User: Which surface of the target, a plasmid stabilization system protein, does this nanobody cover?

Target: MKLVYTDEAIEDLKRLREFIAAHNPSAAPRIAAELVSKIELLPDFPKMGAPVEMAPVPDSIRDMVFGKYVVRYSVHLSAIIILRVWHELEGER

Starting nanobody: QLQLVESGGGLVQAGGSMRLSCAASRNISNLPTGWHRQAPGKQRELVAKIHLSVTMSADSVKGRFTISRDNTKNTVYLQMNSLKVEDTAVYYCAARRSSNGEDYWGQGTQVTVSS

This is the structural model for those sequences.
Amino acid sequence: MKLVYTDEAIEDLKRLREFIAAHNPSAAPRIAAELVSKIELLPDFPKMGAPVEMAPVPDSIRDMVFGKYVVRYSVHLSAIIILRVWHELEGER
Amino acid sequence: QLQLVESGGGLVQAGGSMRLSCAASRNISNLPTGWHRQAPGKQRELVAKIHLSVTMSADSVKGRFTISRDNTKNTVYLQMNSLKVEDTAVYYCAARRSSNGEDYWGQGTQVTVSS
């Protein structure tokens, strides 16, 4: 099962890297690495996140929580697509 | 070239505990590494995986099996508690370099749970 990031998710990760570095610079590399590590387990555990109620197809979109961060992803037959990533203080994307 | 060698399997009574070890020939701390199992006549299934400090387990073993890693020994462990007869299988250590499945496999260790 492939892991694919949308352009929006890549921009979200860049924004969050800067956010973490500005607020907790000594922990930023570790927090970022651990978040990506959990994302990289999604192909093995595609139902790790909770279903999103407003999904266009039931159970097709899920939210994975890592501390204060949320990763929204879609599950397909042969791929996991990372849609958005945000901090809970930013609100839902 | 990464080599993985499992050990710790054997015969155990239902309700018992057992710890499997997977020794790696080099540092695997940055590779998703875990355990699969295959019972006779069944497909191989993922049991648990560890990536850096993050762990996940299959629902069928959640709360009973714990995966951990000792980076100083390049070894990944599977602690199996409250064993059931249905846990009987060959247990394989595996590591992934890419997102397209496991790239490295051990030869497996037999676990047999008797009632």

Expert: It covers a helical face and the adjoining loop, where target residues L41, F45 and M48 form a hydrophobic patch beside the polar E34, S37, K38, E40 and D44. The binder meets it mainly through CDR2. Numbering is sequential along each chain. All structures and binding effects here come from computer models, not measurements.

User: What do the binder mutations L31K, M56A and R97D do?

Expert: M56 rests against target L41, F45 and M48, while L31 and R97 have no stable partner. This candidate is expected to help and becomes the current lead. A56 keeps the same patch, binder V54 gains target S37 and F66, and the binder's T55 backbone hydrogen-bonds to target K38. Binder H51 loses target E40 and L41, and binder K49 stops packing against target D44 but keeps their salt bridge. Alanine may let CDR2 settle differently, though its effect is not isolated.

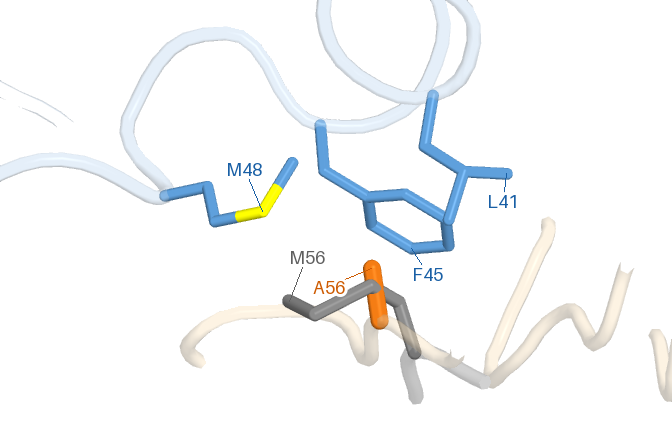
M56A beside target L41, F45 and M48, with the old side chain gray, the new one orange and target residues blue. These views use one predicted model apiece and draw its polar contacts as dashes; the discussion ignores those that don't recur across predictions.

User: What about S53H, T55V and A56I?

Expert: S53 hydrogen-bonds to target E34, T55 to target K38 through its backbone, and A56 meets the hydrophobic patch. The set is expected to hurt badly, so the current lead stays. No reliable pose emerges; larger or branched side chains may crowd the helix.

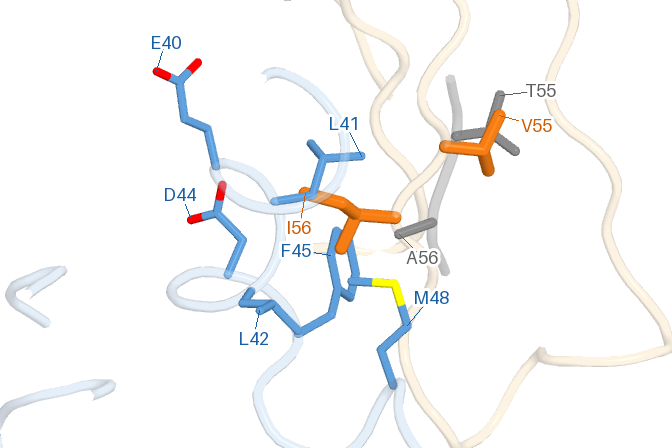
A56I and T55V with target L41, F45 and M48.

User: And K49N, H51N and A56W?

Expert: K49 pairs with target D44 and lies along L41 and F45, H51 touches target S37, and A56 sits on the patch. Compared with the current lead, this is expected to hurt greatly. The binder's placement becomes uncertain, plausibly because it loses a salt bridge while adding a bulky ring.

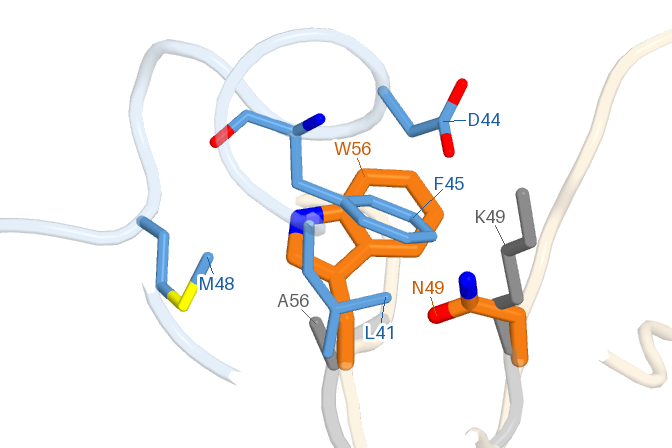
A56W and K49N near target L41, D44 and F45.

User: How do S53T, V54W and A56Y fare?

Expert: S53 bonds to target E34, V54 nestles among target E34, S37, K38 and F66, and A56 faces the patch. They are expected to hurt severely. New contacts cannot be assigned, but the aromatic rings may not fit where valine and alanine do.

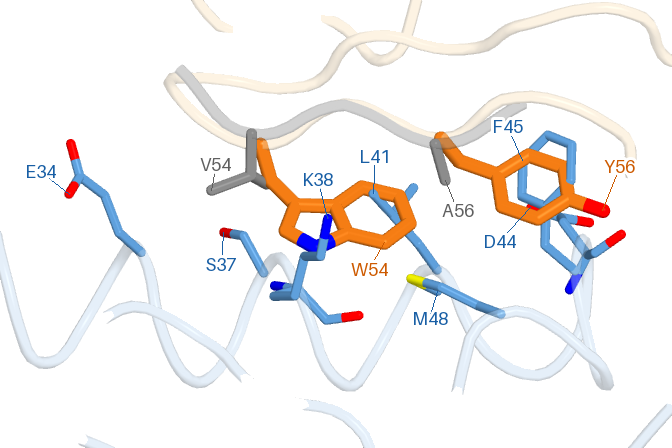
V54W and A56Y with target S37, K38, L41 and F45.

User: What happens with V47F, L52S and V54Y?

Expert: V47 grazes target F45, L52 touches target A33, and V54 lies against the helix and target F66. This candidate is expected to hurt a great deal. Its pose is unresolved; crowding at binder position 47 or 54 is one possibility.

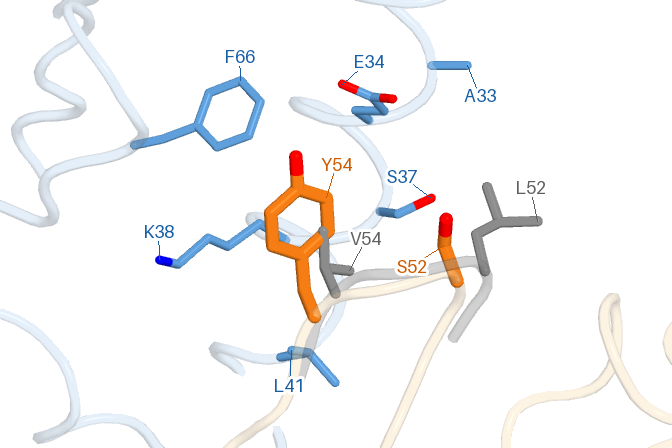
V54Y and L52S beside target A33, S37, K38 and F66.

User: How about A48T, T55R and A56V?

Expert: A48 brushes target F45, the T55 backbone bonds to target K38, and A56 contacts the patch. Together the mutations are expected to hurt sharply, leaving no dependable pose. Arginine might repel target K38, or valine's branching might fit the patch poorly.

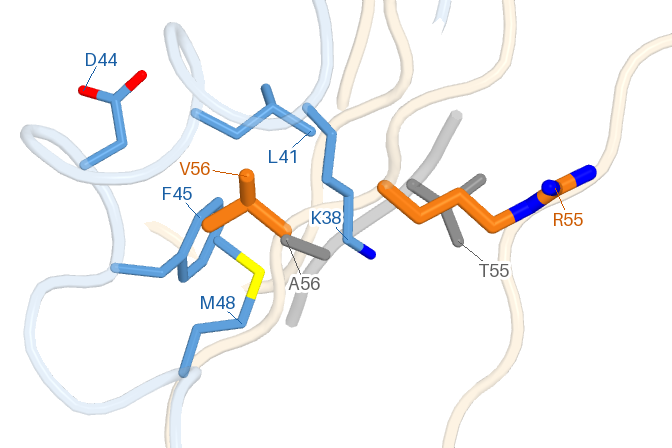
A56V and T55R with target K38, L41 and F45.

User: What follows from H51Y, S53K and V54H?

Expert: H51 and V54 both touch target S37, and S53 bonds to target E34. Replacing them is expected to hurt heavily. The geometry is unclear: lysine could in principle pair with target E34, but the combined bulk may prevent a close approach.

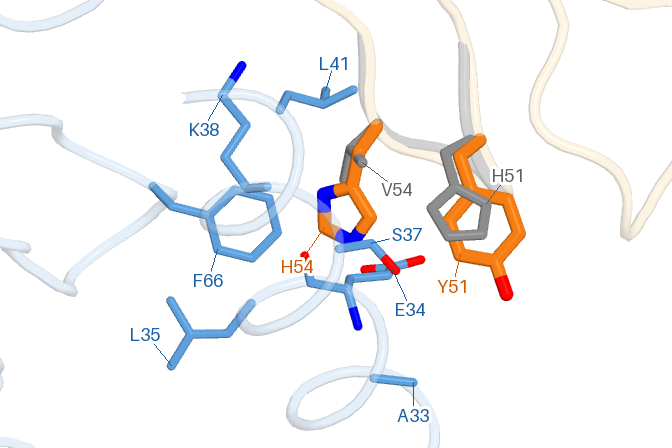
V54H and H51Y near target E34, S37, K38 and F66.

User: And K49H, V54Q and A56F?

Expert: K49 supplies the salt bridge to target D44, V54 packs against the helix, and A56 against the patch. The combination is expected to hurt substantially. No trustworthy complex results, perhaps because histidine is mostly uncharged, glutamine is polar and phenylalanine needs more room.

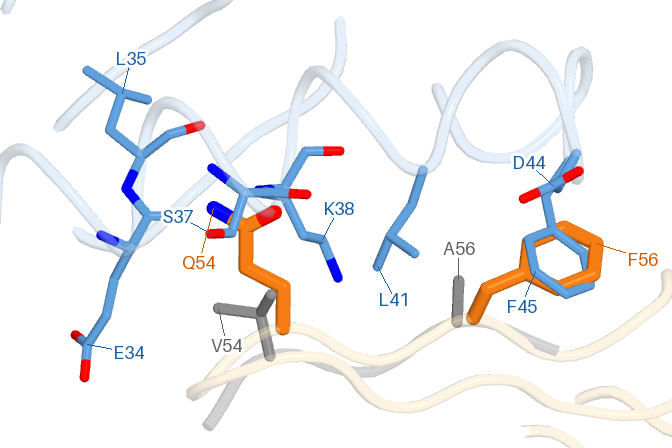
V54Q and A56F with target S37, K38, L41 and F45.

User: What do A48W and K49F do?

Expert: A48 only skims target F45, whereas K49 engages target L41, F45 and D44. This pair is expected to hurt greatly. The binding mode is undetermined, but phenylalanine cannot form the salt bridge, and tryptophan may disturb the framework.

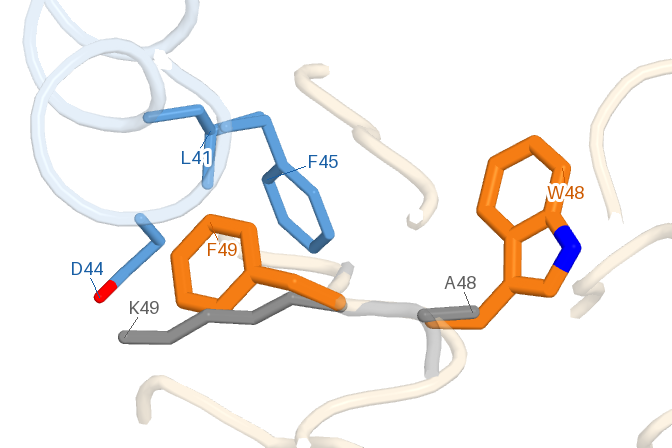
K49F and A48W beside target L41, D44 and F45.

User: What about H51L and T55S?

Expert: H51 touches target S37, and T55 bonds through its backbone to target K38. These mutations are expected to help, and the candidate becomes the current lead. L51 keeps target S37 and adds E40, while S55 preserves the backbone bond. Leucine may fit the helix better, although the two mutations are not tested separately.

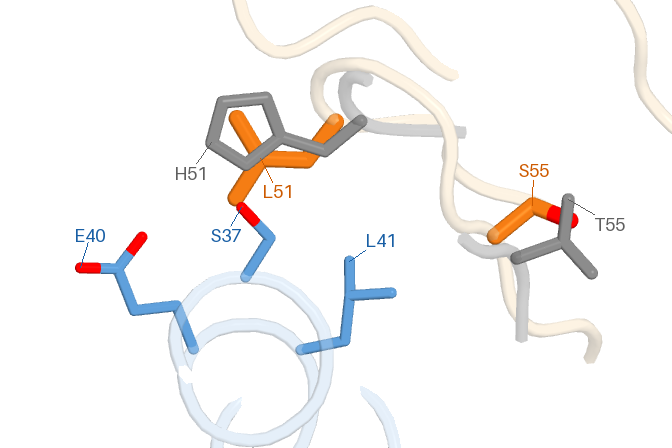
H51L and T55S with target S37, E40 and L41.

User: How do A48W, S53K and V54Y compare?

Expert: A48 lightly contacts target F45, S53 bonds to target E34, and V54 sits by target K38 and F66. They are expected to hurt badly and are not kept. With no credible pose to inspect, excess bulk is only a likely explanation.

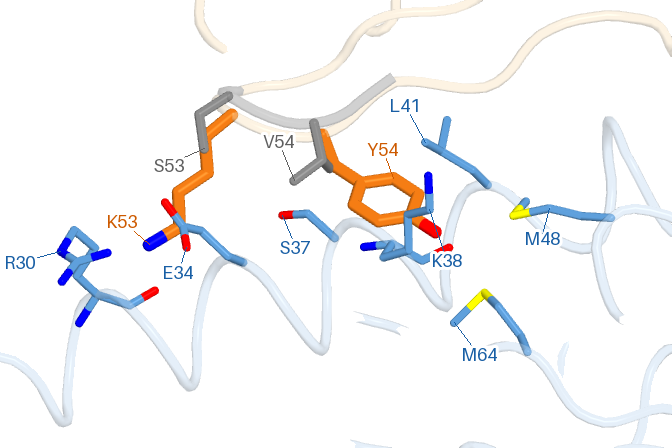
V54Y and S53K near target E34, S37 and K38.

User: And L51D, L52Y and S53H?

Expert: L51 rests on target S37 and E40, L52 grazes target S37, and S53 bonds to target E34. This set is expected to hurt severely. Its contacts are unresolved, though aspartate at binder position 51 could be repelled by target E40.

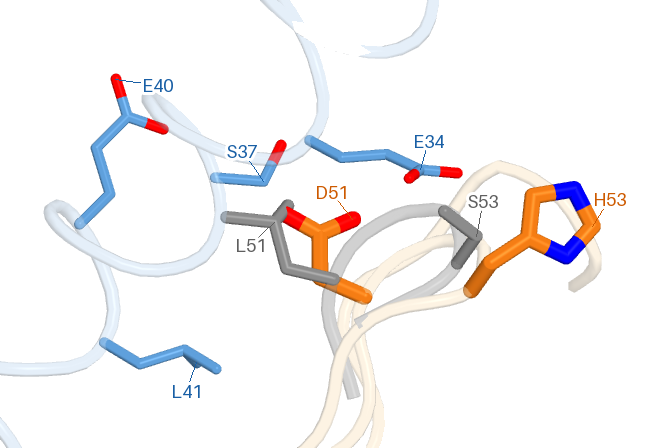
L51D and S53H with target E34, S37 and E40.

User: What happens with L51W, S53Y and A56R?

Expert: L51 meets target S37 and E40, S53 target E34, and A56 the patch. Enlarging all three is expected to hurt a great deal. The binder finds no convincing position, possibly because CDR2 cannot accommodate so much volume.

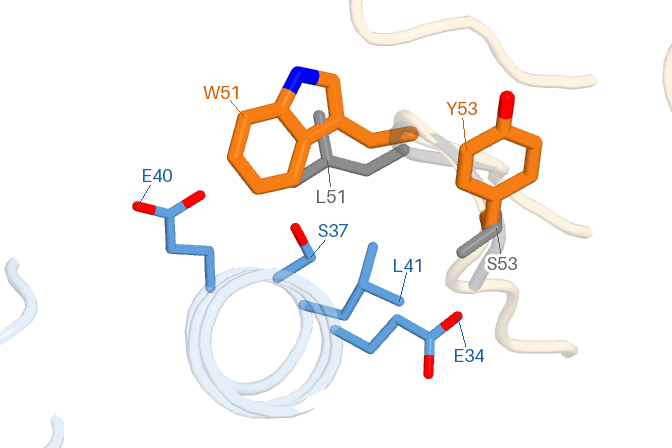
L51W and S53Y beside target E34, S37, E40 and L41.

User: How about I28V and A56G?

Expert: I28 has no lasting target contact, while A56 packs against target L41, F45 and M48. The pair is expected to hurt, so the current lead stands. G56 only skims those residues, suggesting that alanine's methyl group provides useful packing.

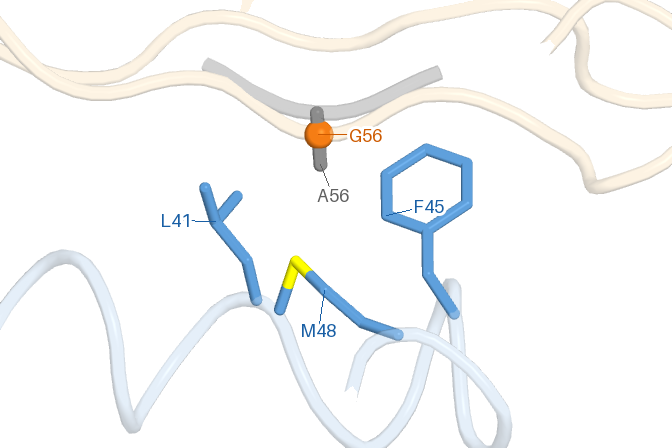
A56G with target L41, F45 and M48.

User: What if A56G comes with S53T and S99V?

Expert: A56 covers the patch, S53 bonds to target E34, and S99 has no steady partner. Predicted binding is about unchanged, and the current lead stays. T53 keeps the hydrogen bond and G56 again only brushes the patch, but binder A58 now meets target F45, which may compensate.

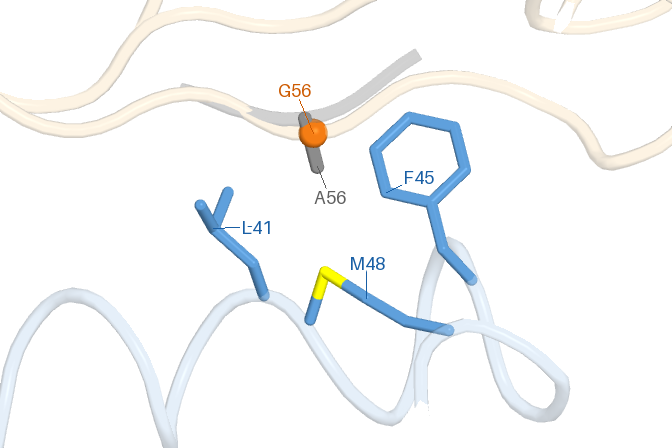
A56G facing target L41, F45 and M48.

User: What do N30I, P32S and L52D do?

Expert: N30 and P32 in CDR1 make no consistent target contact, and L52 just grazes target S37. The mutations are expected to help, making this the current lead. D52 hydrogen-bonds to target S37, and binder L51 gains target L41. A polar partner probably suits the serine hydroxyl, though the CDR1 mutations could contribute indirectly.

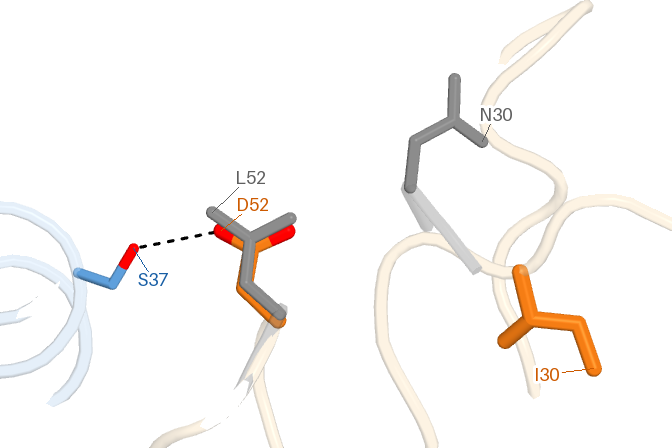
L52D and N30I with target S37.

User: And T33H, D52N and E102R?

Expert: D52 bonds to target S37, while binder T33 and E102 lack stable target contacts. This is expected to make little difference and is not carried forward. N52 retains the bond, suggesting that hydrogen bonding matters more here than charge.

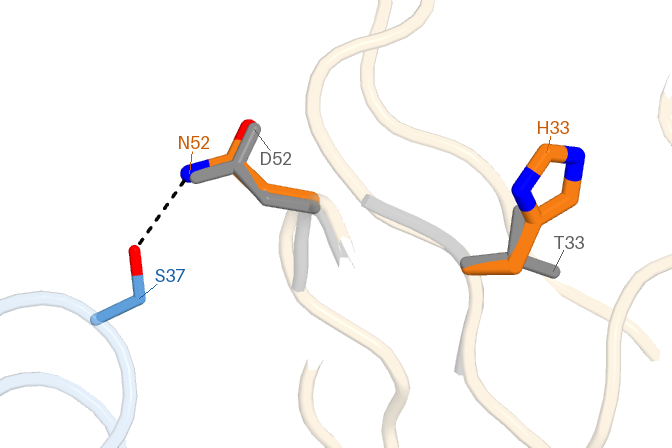
D52N and T33H with target S37.

User: Which design comes out best overall?

Expert: The best carries N30I, L31K, P32S, H51L, L52D, T55S, M56A and R97D, which together are expected to help greatly relative to the start. Its interface is modelled with confidence.

Final nanobody: QLQLVESGGGLVQAGGSMRLSCAASRNISIKSTGWHRQAPGKQRELVAKILDSVSASADSVKGRFTISRDNTKNTVYLQMNSLKVEDTAVYYCAARDSSNGEDYWGQGTQVTVSS

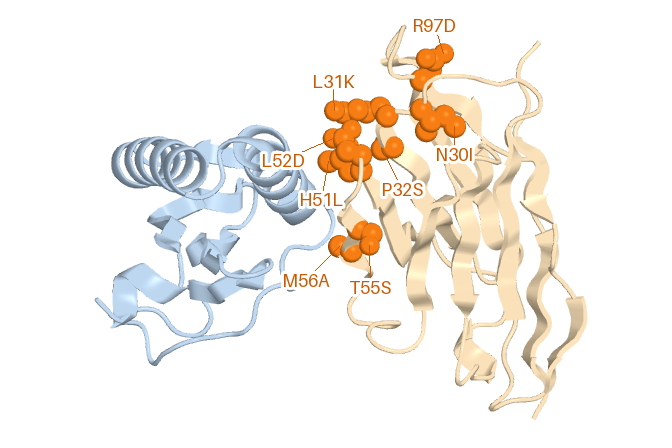
The final complex, with the target pale blue, the binder pale orange and side chains that differ from the start as orange spheres.

User: What does this target want from a binder?

Expert: The predictions favor a compact CDR2 against the helix. Binder K49 supplies a positive charge for target D44 and packs along L41 and F45, supported by the binder's framework L46. At binder position 51, they favor leucine against target S37, E40 and L41; at 52, aspartate or asparagine to bond with target S37; and at 53, a small hydroxyl side chain for target E34. Binder V54 fits among target E34, S37, K38 and F66, the binder's S55 backbone holds target K38, and binder A56 covers the hydrophobic patch.

They disfavor replacing binder K49, adding bulk at 48, 53 or 54, and putting branched, aromatic or charged residues at 56, where flexible methionine is accommodated and glycine gives up packing. These cautions come from combined mutations, so each position's share remains an inference.